Engineer: The target is a protein annotated as containing a Rho termination factor-like N-terminal domain. Its site combines strands, charged helices and connecting loops, and our binder is an antibody Fv.

Target sequence: MFALIKNNIIKVVEDENSRDKLISKGFKIYSEEVTKENIEKKEEKVKSTSNDLFNLSKPELMEIAKGKNIKGYSTKTKEELIQLLDEYNA

Starting Fv: VH: EVQLVESGGGVVQPGRSLRLSCAASGFYFGVYAMHWVRQAPGKGLEWVAVINLFGDKKYYADSVKGRFTISRDNSKSTLYLQMNNLRAEDTAVYYCARLQYNPLDGVYVEGGEEDYWGQGTLVTVSS VL: QSVLTQPPSVSAAPGQKVTISCSGSSSIIGLYEVSWYQQLPGTAPKLLIYDNDERPSGIPDRFSGSKSGTSATLGITGLQTGDEADYYCGTVSYKRKSVVFGGGTKLTVL

In silico complex, binder last:
């Protein structure tokens, strides 16, 4: 089994052909250390830049929720998105 | 074929400790958050704990906080639950589970819409 | 005592349909996605529905889910004797970093 990552999406594949296909699409071999560091940098940046969520537009809030892999963000109201993002950071 | 196999259950007196193990196979263990869920005899499901893929973020139900410790060894594809100061109300079947969501990190494993549960291991806390 | 409330039992004859409700606050059912689990006697739970209304591969379409306001519903049509089981709703809370299950509903097929 091979784990590959692009942005915040991990894909797991069983064979070398599938692995090489994902590499050609810009995926990299999953690294626990690198991935952990990237997540920590994202969390720090969000905390420093998003203390005022209610001033953001709904599309901007959806992009933040997408980056955090929060389910169902596309069907939420702006108020629900703000509540989810506050709870995720709490 | 995905398998989760719990072990370490048994009969113990109140105040004692047990360590549960869960051996995982058939999937890439190290990229998933993992859970313990318990079920007292004849009762419903009670979530116990979660650990993130890296093993550095852990959360517990209030009923076990301070007594139980979840941990993992990704190199061995194994999940653990250390249970200290056991009480009669901890009597349950304990399930190891991979649930289809990750509440702890901004990482998503695509194609992992399924969840998996082990068969459970029985812990009985009795005088 | 569960934050997600289910009827303790429901029953119907083979071939009929039933619904099982799962009620909670707007801060739980209204905000988070709902899953449904089947637990056959003597077995571990099995996921039937996720994200309110999605079925995993291998779950027949006679199982359905929906959510409205503070209530989620599992629907089962064409009841079979093999559907006799306990059914649980569940959801995740990002605030509590936890999973919450309903109290469970025993389905009897008569």

Analyst: All structures and binding outcomes here are computed, with no experiment behind them. Numbering is sequential along each chain. HC and LC mark the binder's heavy and light chains; unprefixed residues are the target's.

Engineer: Does LC Y32S with LC D51E improve predicted affinity?

Analyst: No, it is about steady. In CDR-L1, serine gives up tyrosine's packing on L84 and hydrogen bond to E87. In CDR-L2, the longer glutamate reaches K71 better, perhaps compensating. The starting Fv remains the working design.

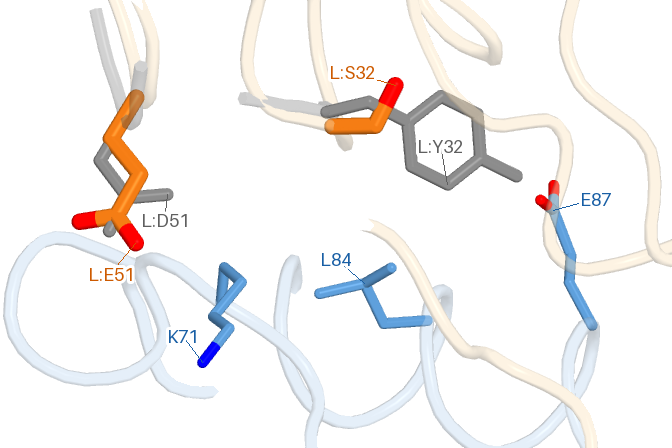
LC Y32S and LC D51E near K71, L84 and E87, with old side chains gray, new ones orange and target residues blue. Here and below, any dashes link polar atoms that lie close in one sampled model; the text follows the consensus of the predictions, so the two can differ.

Engineer: Is HC P103N with LC E54K harmful or helpful?

Analyst: Helpful, by prediction, and this mutant becomes the working design. The CDR-H3 proline only grazes Y88, whereas asparagine's amide hydrogen-bonds to the backbone of K68 and N69. HC Q100 also gains a bond to K71. LC position 54 makes no lasting contact either way, so asparagine is the likelier cause, though it isn't tested alone.

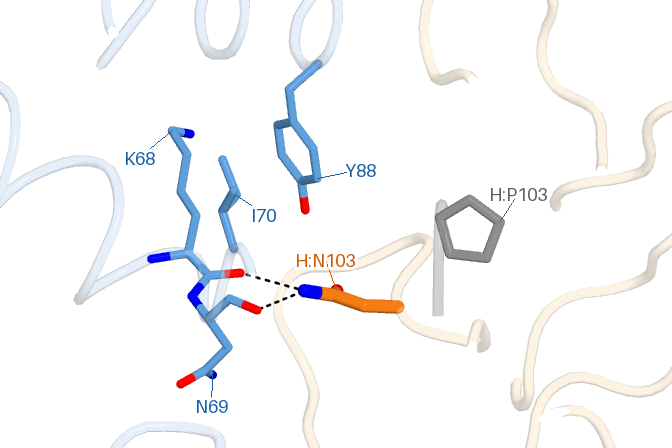
HC P103N beside K68, N69, I70 and Y88.

Engineer: Does HC V109W with LC D51Q reduce predicted affinity?

Analyst: Yes, sharply. Tryptophan in CDR-H3 packs on I10 as valine does, but neutral glutamine loses the salt bridge LC D51 now makes with K71. The LC E33 bridge to K76 goes too. Lost charge pairing may matter, as may the added bulk.

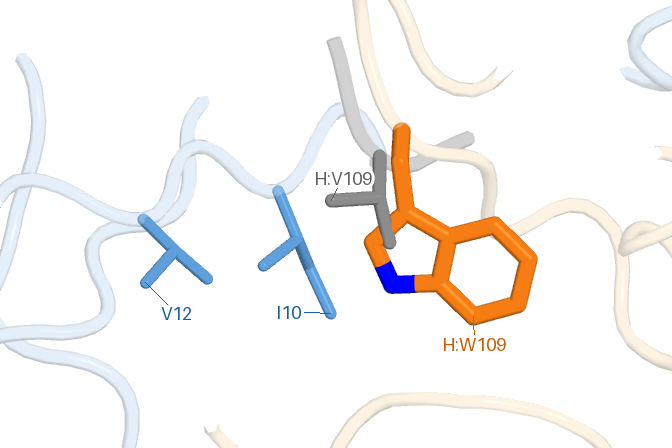
HC V109W beside I10 and V12.

Engineer: Does HC F54E with HC N103Y improve the modelled binding?

Analyst: No, it drops steeply, leaving no reliable pose. HC F54, in CDR-H2, normally lies against helix residues E32, T35, K36 and I39. Glutamate would put charge on that packing surface, while tyrosine removes the amide that bonds to the target's backbone.

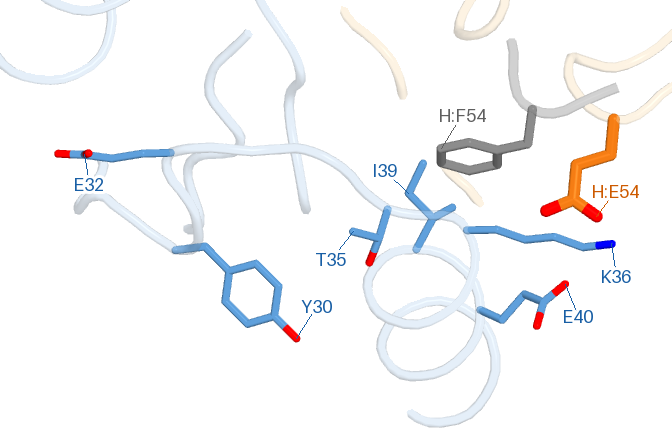
HC F54E near E32, T35, K36 and I39.

Engineer: Is HC Y28I with LC K97Y harmful or helpful?

Analyst: Harmful in the prediction. Isoleucine in CDR-H1 keeps tyrosine's contacts with M1, A3 and V12 and adds F2, while CDR-L3 loses only a glancing touch on A90. Those changes explain little, but farther away CDR-H3 loses bonds to N69 and K71.

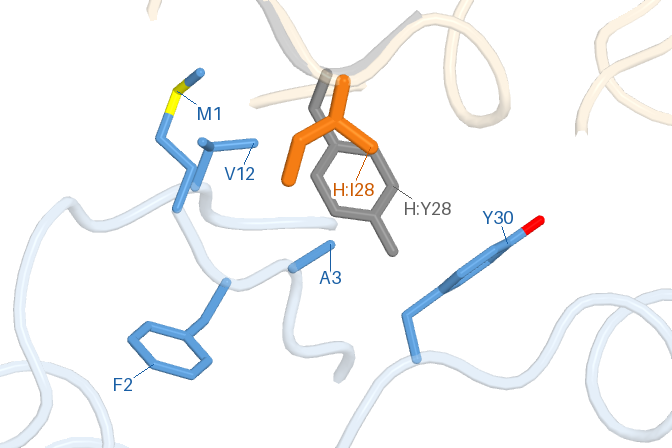
HC Y28I among M1, F2, A3 and V12.

Engineer: Does HC E110K with LC Y94R reduce expected affinity?

Analyst: Yes, severely, and the pose becomes uncertain. HC E110 in CDR-H3 forms a salt bridge with K11, which lysine would probably repel. LC Y94 in CDR-L3 rests on I70, L84, E87 and Y88, a largely hydrophobic patch that seems ill-suited to arginine.

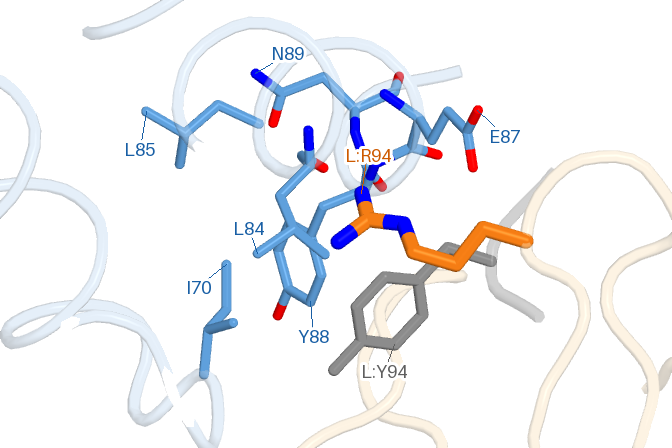
LC Y94R overlaid on the earlier pose, near I70, L84, E87 and Y88.

Engineer: Does HC D105S with LC K95R improve predicted affinity?

Analyst: No, it drops. Serine removes a negative charge near E43, and arginine in CDR-L3 adds a salt bridge to D86, both attractive on paper. However, serine barely reaches I39, where aspartate packs, and HC G106 loses its bond to N69. The fit of CDR-H3 may outweigh those charges.

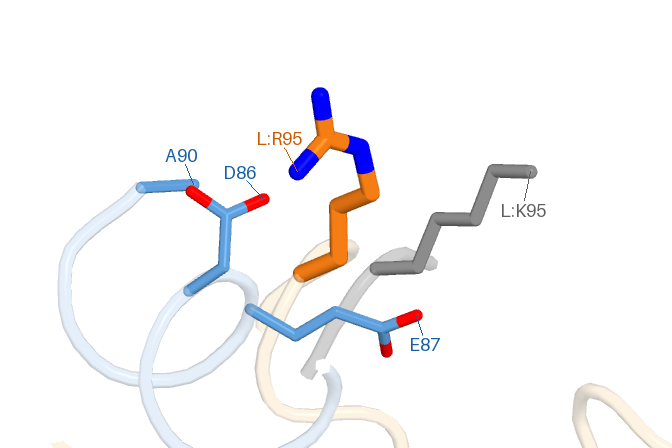
LC K95R beside D86, E87 and A90.

Engineer: Is HC Y28R with HC V107R harmful or helpful?

Analyst: Very harmful, as modelled, with no dependable pose. HC V107 in CDR-H3 packs against I10 and I39, and HC Y28 covers another nonpolar patch. Long, charged arginines probably suit such surfaces poorly, though their effects can't be separated.

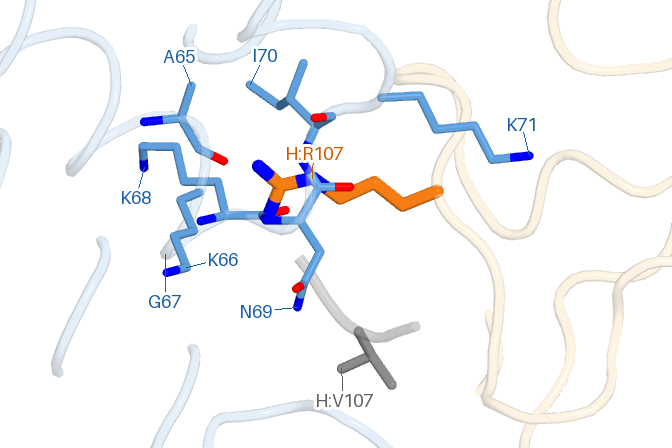
HC V107R overlaid on the earlier pose, near K68, N69, I70 and K71.

Engineer: Does HC Y28W with LC L31H reduce predicted affinity?

Analyst: Yes, greatly. Tryptophan keeps tyrosine's contacts and adds F2. In CDR-L1, histidine bonds to K76 through its backbone but abandons leucine's packing on E80, Q83 and L84. The LC E33 bridge to K76 also disappears, suggesting a poorer fit on that side.

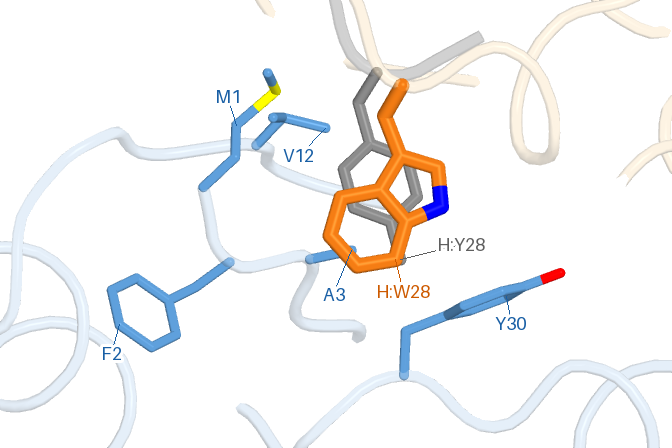
HC Y28W among M1, F2, A3 and V12.

Engineer: Does HC F27K with HC F54I improve the computed binding?

Analyst: No, it falls far, and no convincing pose emerges. HC F27 hardly touches M1, but may support the shape of CDR-H1. Isoleucine keeps HC position 54 hydrophobic, yet lacks the flat ring lying along the helix. Either could be responsible.

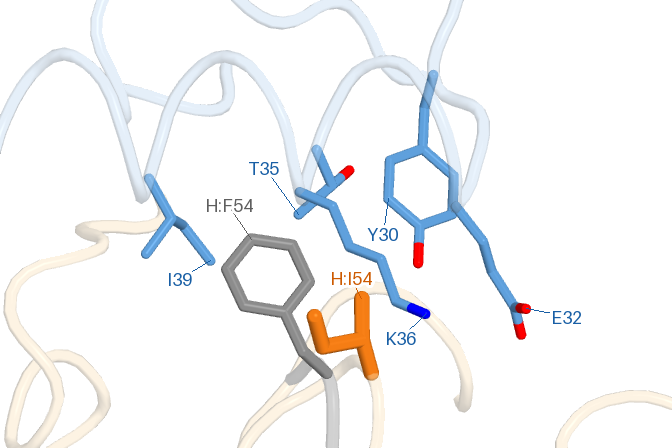
HC F54I near E32, T35, K36 and I39.

Engineer: Is HC L53R with HC Y108S harmful or helpful?

Analyst: Helpful, the predictions say, so this is the new working design. Arginine in CDR-H2 only brushes I10 and Y30, like leucine, but also approaches acidic E32. Serine in CDR-H3 preserves the backbone pairing with N8 and I10 and the contact with N69, so the ring appears dispensable. HC N74, in the framework, gains a bond to E32, and HC V107 packs on N8. Neither substitution earns sole credit.

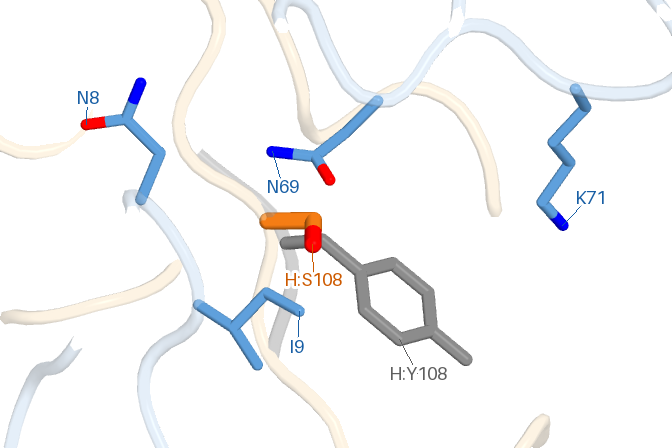
HC Y108S beside N8, I9, N69 and K71.

Engineer: Does HC D105E with HC V109L reduce predicted affinity?

Analyst: Yes, heavily. Leucine still packs on I10, while glutamate trades packing on I39 for a backbone bond to Y88. HC N103 and HC G106 lose their bonds to the K68–N69 stretch. Even slightly longer side chains may displace CDR-H3.

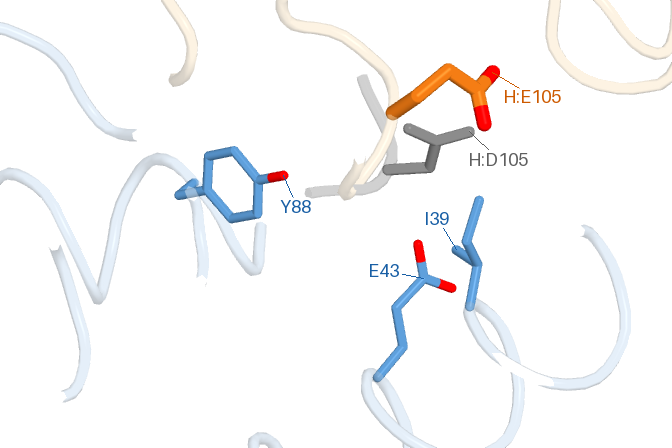
HC D105E near I39, E43 and Y88.

Engineer: Does HC K57E with HC E110L improve expected affinity?

Analyst: No, it plunges, without a trustworthy pose. Both substitutions remove a salt bridge partner. Glutamate in CDR-H2 would face E43 with like charge, and leucine cannot pair with the charge on K11.

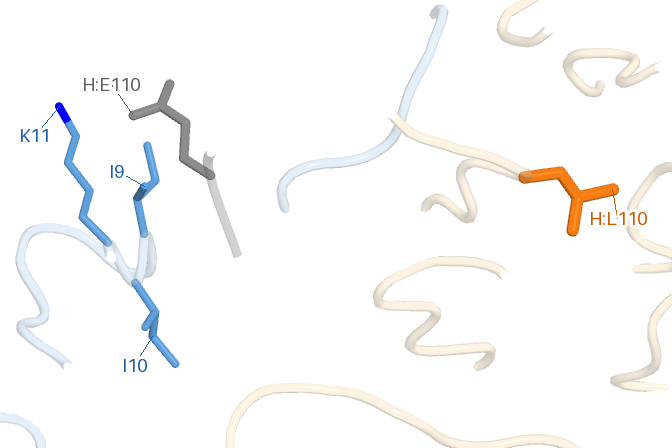
HC E110L overlaid on the earlier pose, near I9, I10 and K11.

Engineer: Is HC R53F with HC N103L harmful or helpful?

Analyst: Strongly harmful, by prediction. Phenylalanine, like arginine, scarcely meets the target. Leucine resembles asparagine in size but has no polar side chain, and the bonds to K68, N69 and Y88 vanish. HC G106 loses its bonds too, supporting the idea that the amide anchors the loop.

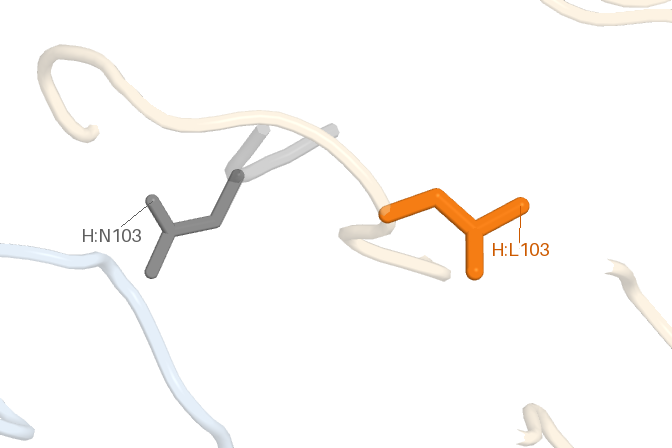
HC N103L, with the old binder overlaid on the new pose and no target residue close enough to draw.

Engineer: Does HC G30F with HC V31L reduce the modelled affinity?

Analyst: Yes, by a lot. In CDR-H1, phenylalanine adds packing on M1 and Y30, and leucine keeps valine's contacts with I10 and Y30. But HC Y28 leaves A3, HC D56 stops packing on K36, and HC N74 loses E32. The extra bulk may lever its neighbours away.

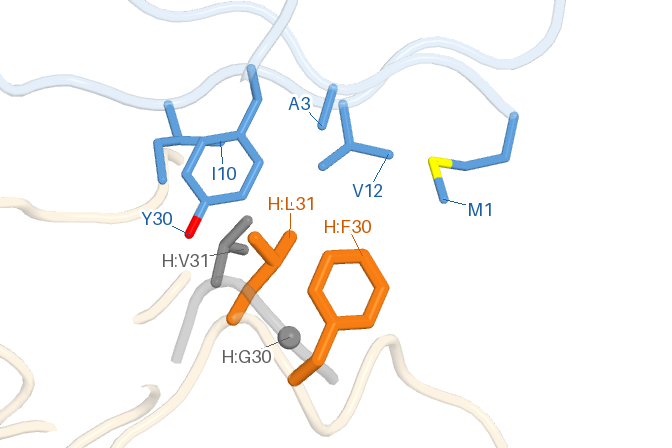
HC G30F and HC V31L near M1, I10 and Y30.

Engineer: Does HC E110D with LC Y94W improve predicted affinity?

Analyst: No, it drops. The shorter aspartate keeps the backbone pairing with I10 but loses the K11 salt bridge. Tryptophan retains E87 and Y88 while losing I70 and L84, so the larger ring apparently fits less well.

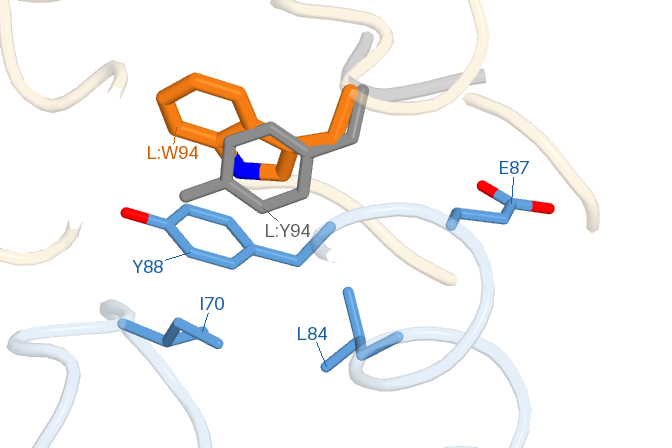
LC Y94W beside I70, L84, E87 and Y88.

Engineer: Is HC S108H with HC E110D harmful or helpful?

Analyst: Harmful, as computed, though the contacts don't show why. Histidine keeps serine's interactions, and here aspartate does bridge to K11. Both mutants carrying HC E110D fare worse, but neither isolates it.

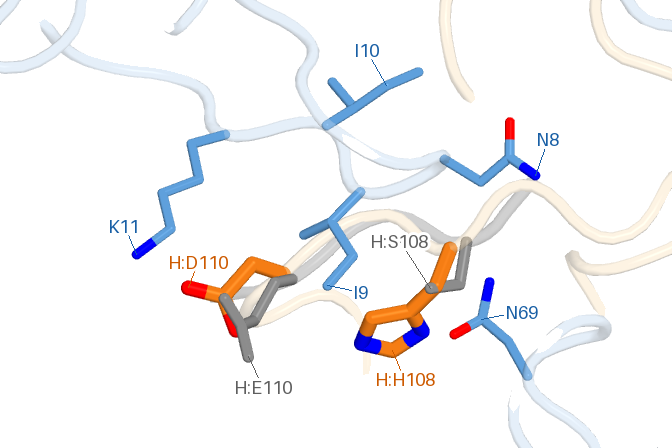
HC S108H and HC E110D near N8, I10, K11 and N69.

Engineer: Which design comes out best overall?

Analyst: The one carrying HC L53R, HC P103N, HC Y108S and LC E54K. It is predicted to bind far better than the starting Fv, with a confidently modelled interface.

Final Fv: VH: EVQLVESGGGVVQPGRSLRLSCAASGFYFGVYAMHWVRQAPGKGLEWVAVINRFGDKKYYADSVKGRFTISRDNSKSTLYLQMNNLRAEDTAVYYCARLQYNNLDGVSVEGGEEDYWGQGTLVTVSS VL: QSVLTQPPSVSAAPGQKVTISCSGSSSIIGLYEVSWYQQLPGTAPKLLIYDNDKRPSGIPDRFSGSKSGTSATLGITGLQTGDEADYYCGTVSYKRKSVVFGGGTKLTVL

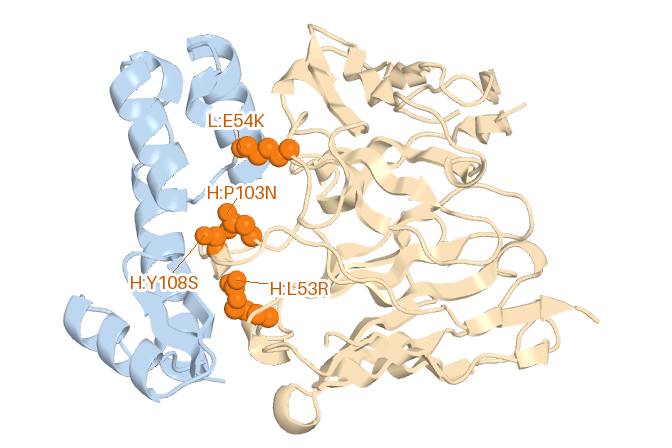
The final complex, target pale blue and binder pale orange, with side chains that differ from the start as orange spheres.

Engineer: What does this target want from a binder?

Analyst: The substitutions come in pairs, so individual preferences are inferences. The predictions favor a close-fitting CDR-H3 whose backbone pairs with N8 and I10. That means asparagine at HC 103 for the K68–N69 backbone, a short aspartate at HC 105, and compact valines at HC 107 and HC 109. Serine suffices at HC 108.

Around it, they favor aromatic rings at HC F54 and LC Y94, with HC Y28 and LC L31 covering the flanking patches. Charges should complement the target: HC E110 for K11, HC K57 for E43, LC D51 for K71 and LC E33 for K76.

They disfavor removing those charges, placing new ones on hydrophobic patches, and enlarging side chains that already fit. An added contact rarely seems to pay when CDR-H3 loses its hold on N69.